MSS4 is a guanine nucleotide exchange factor, and the version targeted here comes from the insect Homalodisca liturata. The binding site is mostly loops, with a few strand and helix residues, and it mixes hydrophobic side chains, acidic ones and exposed backbone.

Target sequence: MSGNNDLNSTVDVQSLIEEGKNKQTVFCIQCPSKILCKGVGHYKEIEFSLPNAGPKKIGSEGGVDKEVLKDYWQVDNIYDFENIGYSNTVDGHKYLICADCEVGPLGWQNLETKASYLAVARVKYGD

Starting nanobody sequence: QVQLVESGGGLAKPGGSLRLSCVATGTLSSRGLKGWYRQAPGKDRELVAEIFRNGFAIYADSVKGRFTISRDDAKNAVYLQMSDLKSEDTAVYYCNIRRGLGRNRAGDSEDYWGQGTRVTVSS

Residues are numbered sequentially along each chain, not by an antibody scheme. All structures and binding effects here are computed, not measured in a laboratory. Each trial mutates the reference, meaning the best design so far.

True or false: the D108R variant is predicted to bind less tightly than the starting design?

Prediction: False; it binds more tightly and becomes the reference. Neither side chain at this CDR3 position keeps a steady hold on the target. Elsewhere, binder N54 gains a hydrogen bond to the backbone of target N52, while other contacts lapse. Positive charge may suit this acidic site, but no direct contact explains the gain.

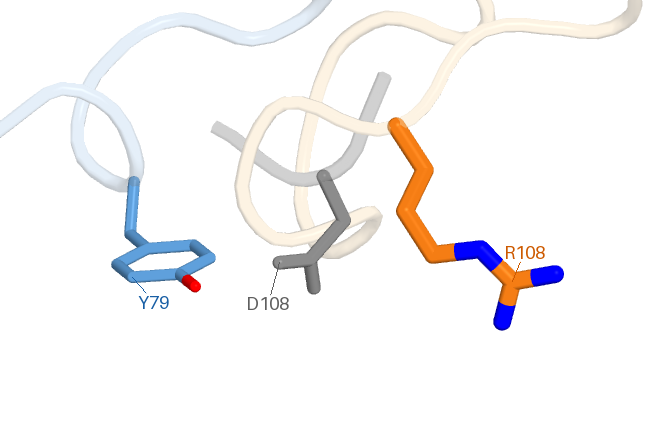
D108R near target Y79, with the old side chain gray, the new one orange and target residues blue. In every panel, a dashed line is a polar contact in that particular model; the text counts only contacts that most of the models share.

Which better describes the L101N variant in the model: stronger than the reference, or weaker?

Prediction: Neither; it binds equivalently, so the reference stays. Leucine and asparagine both merely graze target A99 from CDR3, which probably makes their different polarity unimportant.

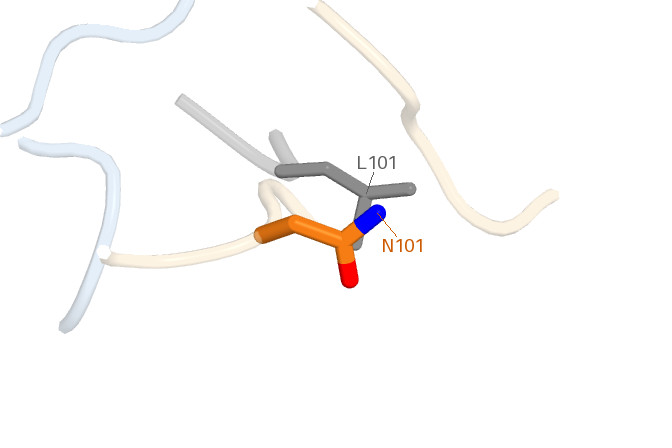
L101N, with no target residue close enough to draw.

Are N54D and R99I together expected to make the binder stick better?

Prediction: No, they make binding worse, and the variant cannot be placed reliably. In the reference, N54 in CDR2 hydrogen-bonds to the backbone of target N52 and A53, while R99 in CDR3 just brushes target E102. Aspartate cannot donate hydrogen bonds as asparagine does, and both mutations make the binder more negative. Either could be responsible.

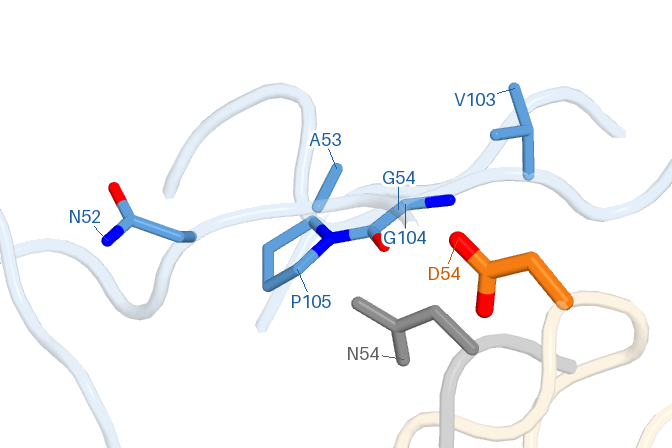
N54D among target N52, A53, G54 and G104.

True or false: L33P lowers the predicted affinity?

Prediction: True, and by a lot. L33 in CDR1 rests against target I97. Proline is shorter and restricts the backbone, so it may lose that contact or distort the loop, though there is no dependable pose to check.

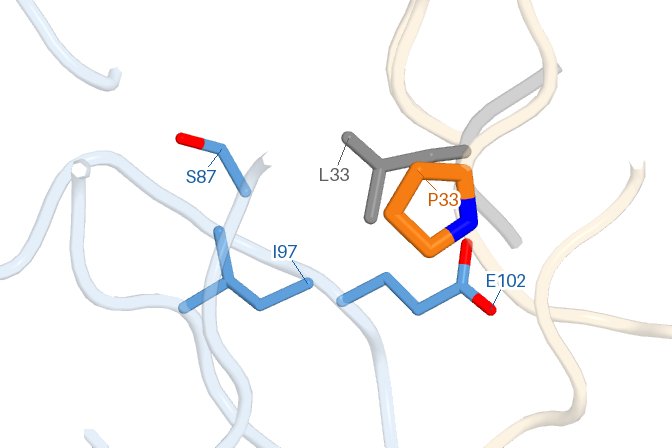
L33P beside target S87, I97 and E102.

Does the I58L variant model as a stronger binder or a weaker one?

Prediction: A weaker one, with an uncertain pose. Binder I58 in CDR2 fits against target N88, V90 and Y95. Leucine is similarly hydrophobic but branches at a different carbon, suggesting that shape matters here.

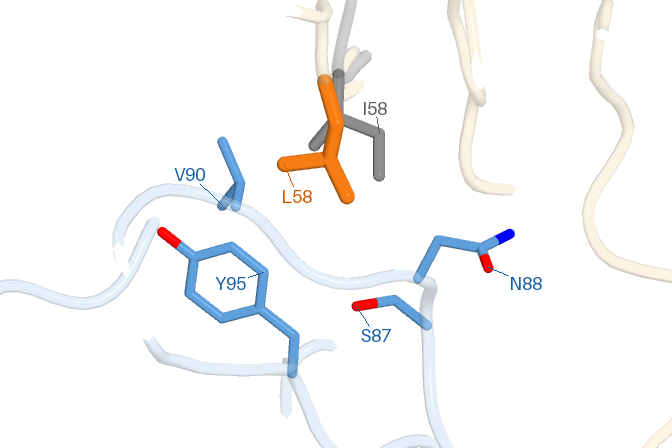
I58L beside target S87, N88, V90 and Y95.

Would pairing L33I with R99I improve computed binding?

Prediction: No, it worsens it. I33 keeps leucine's contact with target I97 and adds target S87, while I99 skims target E102 as arginine did. These contacts do not explain the decline. Removing a positive charge near that glutamate might, but this trial cannot separate the mutations.

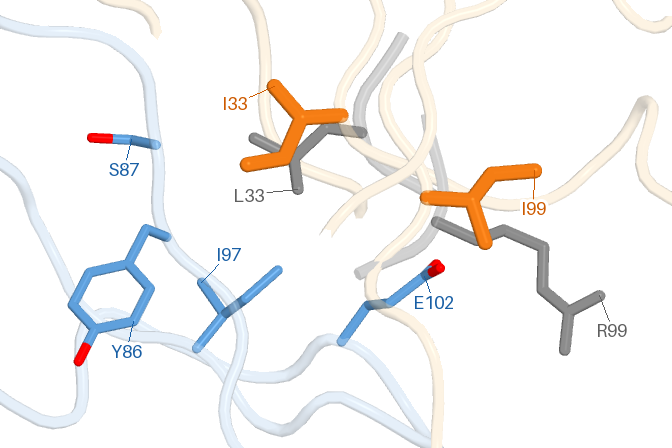
L33I and R99I with target Y86, S87, I97 and E102.

True or false: L33P plus R103W is expected to loosen binding?

Prediction: True, the variant binds less tightly. P33 gives up the packing against target I97. In CDR3, R103 had a salt bridge to target E82; W103 instead lies against target I78, Y79 and I84 and hydrogen-bonds to the I78 backbone. The pose shifts, and binder F52 loses target Y95 and P105. New contacts in one place can come with losses in another.

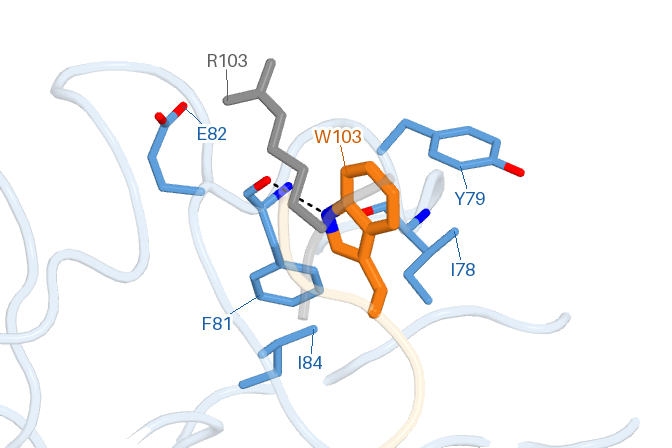
R103W among target I78, Y79, E82 and I84.

Is the F56D variant predicted to be stronger or weaker than the reference?

Prediction: Far weaker, with no trustworthy placement on the target. F56 in CDR2 lays its ring against target P51 and Y95. A small, charged aspartate is probably a poor substitute on that nonpolar surface.

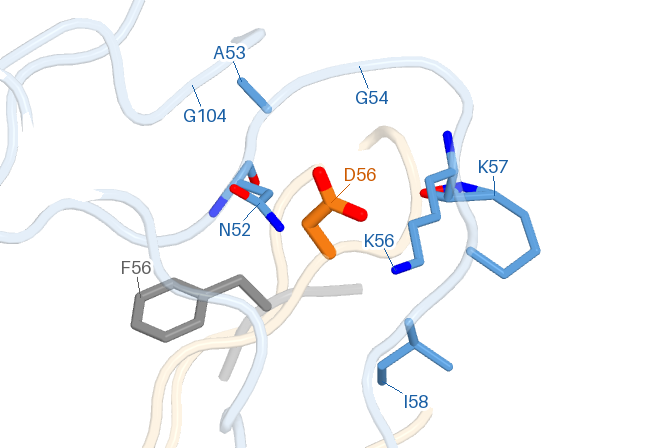
F56D with nearby target residues including N52, A53, G54 and G104.

Do F52W and G100P together give a better grip in the model?

Prediction: Yes, a far better one, and both join the reference. In CDR2, W52 keeps phenylalanine's contacts with target S87, Y95, I97 and P105 and adds G104. In CDR3, where glycine made only glancing contact, P100 presses against target G85 and I97. Binder R98 gains a hydrogen bond to the backbone of target Y86, and binder R103 a salt bridge to target D100. The larger ring may fill the site better and proline may steady the loop, but neither can be credited alone.

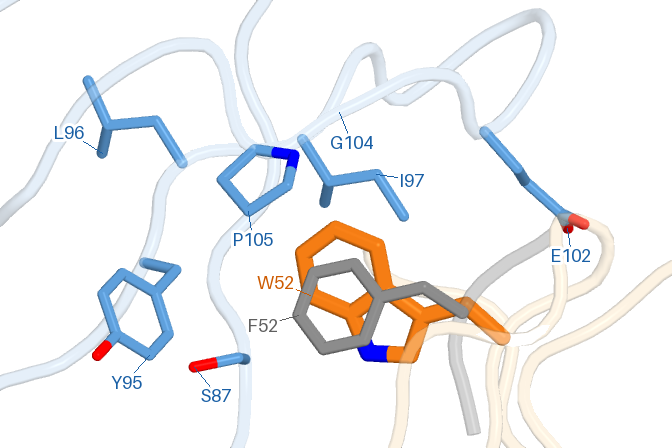
F52W among target S87, Y95, I97, G104 and P105.

True or false: the P100Y variant has lower computed affinity than the reference?

Prediction: True. Tyrosine keeps target G85, reaches target Y86 and A99 and hydrogen-bonds to the Y86 backbone, but loses target I97. Binder R98 also loses its own bond to that backbone. Proline's compact, rigid ring seems the better fit.

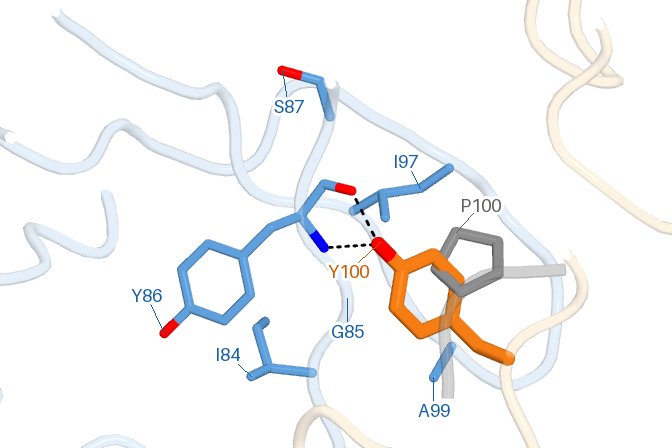
P100Y beside target G85, Y86, I97 and A99.

Should we expect S109Y to make the binder stick better?

Prediction: No, binding stays roughly where it was, and serine remains. S109 in CDR3 has no stable contact, whereas tyrosine hydrogen-bonds to target K94 and the backbone of target Y86 and S87. Meanwhile, binder R98 switches from target Y86 to N88, and binder R53 loses its packing against target E102. Gains and losses may cancel.

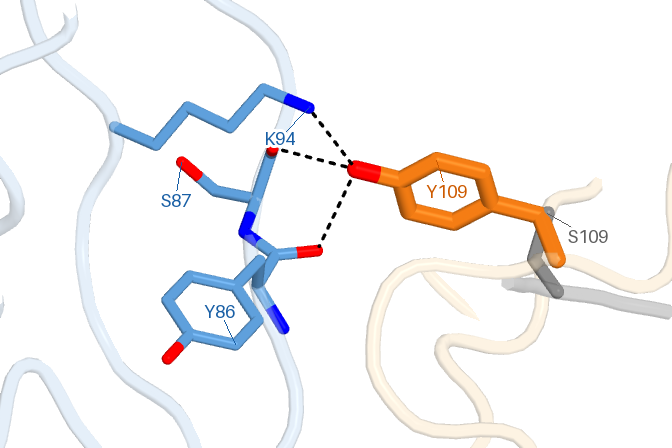
S109Y beside target Y86, S87 and K94.

Which way does S30N move predicted binding: stronger or weaker?

Prediction: Neither, so the reference stands. This CDR1 position makes no lasting target contact as serine or asparagine, consistent with a neutral swap.

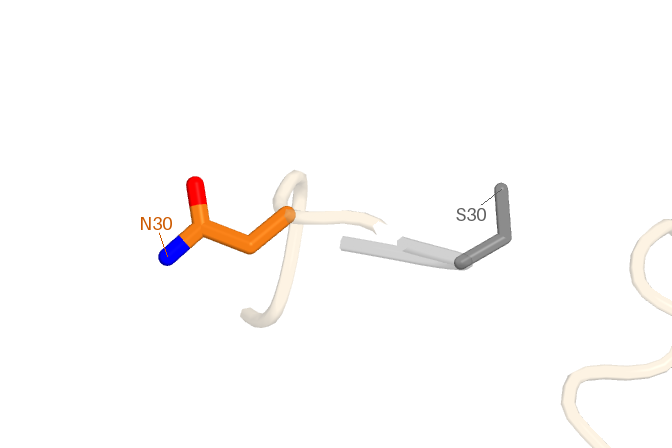
S30N, with the old binder laid onto the new pose and no target residue close enough to draw.

True or false: G32Q with R103A weakens modelled binding?

Prediction: True, severely. In CDR1, Q32 keeps glycine's backbone hydrogen bond to target E102 and adds contact with target I97. A103 loses arginine's hydrogen bond and packing with target N83 and its salt bridge to target D100. That loss is a plausible cause, though replacing a flexible glycine could also strain CDR1.

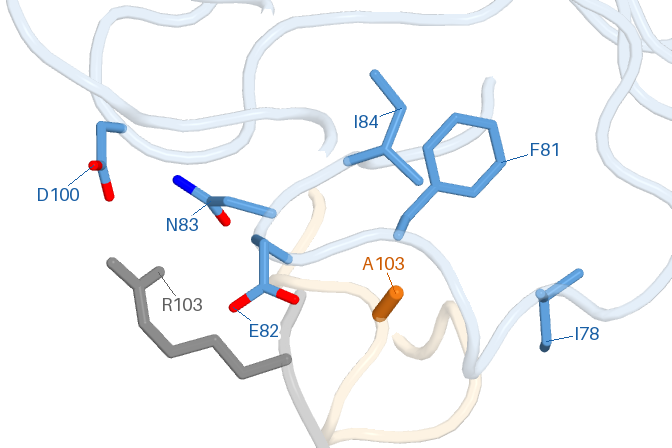
R103A near target E82, N83, I84 and D100.

Does L33I on its own improve the predicted hold on the target?

Prediction: Yes, and it is carried forward. I33 stays against target I97 and drops leucine's contact with target E102. Binder E50 gains packing against target S87 and a hydrogen bond to the backbone of target N88, and binder W52 reaches target L96, although binder P100 loses target I97. Isoleucine may help its neighbors settle. This casts suspicion on R99I in the earlier pairing, though the reference has changed since then.

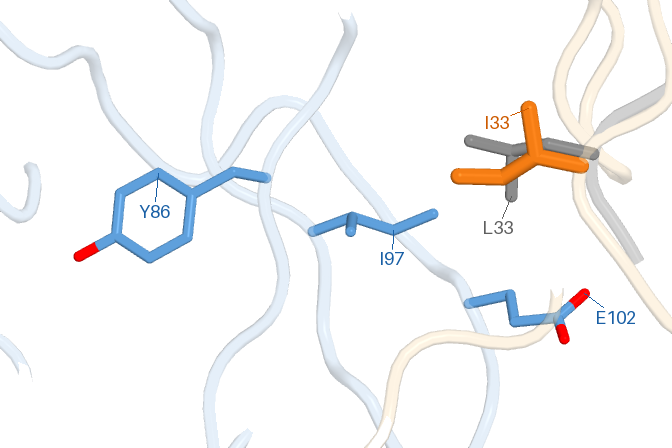
L33I beside target Y86, I97 and E102.

Do F56I and R103N together yield a stronger or a weaker binder in the model?

Prediction: A much weaker one. F56 sits against target P51, Y95 and P105, whereas I56 only skims the surface. N103 keeps a backbone hydrogen bond to target N83 but loses the one to target E82. Losing the aromatic ring echoes F56D, although R103N may contribute too.

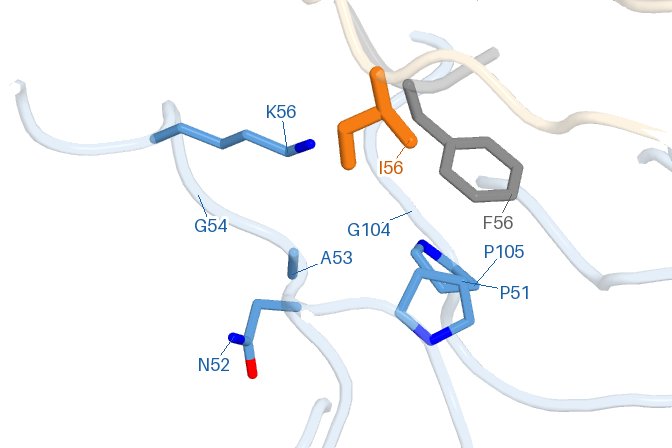
F56I near target P51, N52, A53, G104 and P105.

The best design combines L33I, F52W, G100P and D108R. It is predicted to bind far better than the start, with a confidently modelled interface.

Final sequence: QVQLVESGGGLAKPGGSLRLSCVATGTLSSRGIKGWYRQAPGKDRELVAEIWRNGFAIYADSVKGRFTISRDDAKNAVYLQMSDLKSEDTAVYYCNIRRPLGRNRAGRSEDYWGQGTRVTVSS

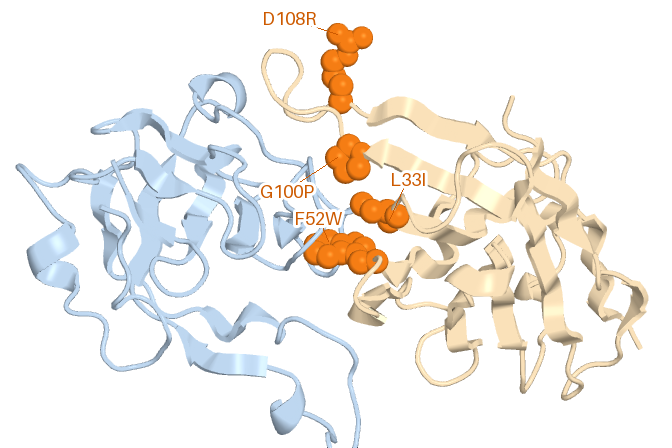
The final complex, with the target pale blue, the binder pale orange and side chains that differ from the start as orange spheres.

The predictions favor a binder that covers the target's hydrophobic patch around Y95, I97 and P105 with well-fitting side chains: aromatic rings at binder positions 52 and 56, and isoleucines at 33 and 58. Proline at 100, introduced alongside W52, borders this core. Around it, binder Y37 and E50 hydrogen-bond to target N88, while binder N54, R98 and R103 bond to neighboring target loops. Arginine is preferred to aspartate at 108, and keeping N54, R99 and R103 looks prudent, although each was changed only in combination.

The predictions argue against proline at 33, leucine at 58, tyrosine at 100 and removing the ring at 56. The swaps at 30, 101 and 109 bring no expected benefit, even where they add hydrogen bonds.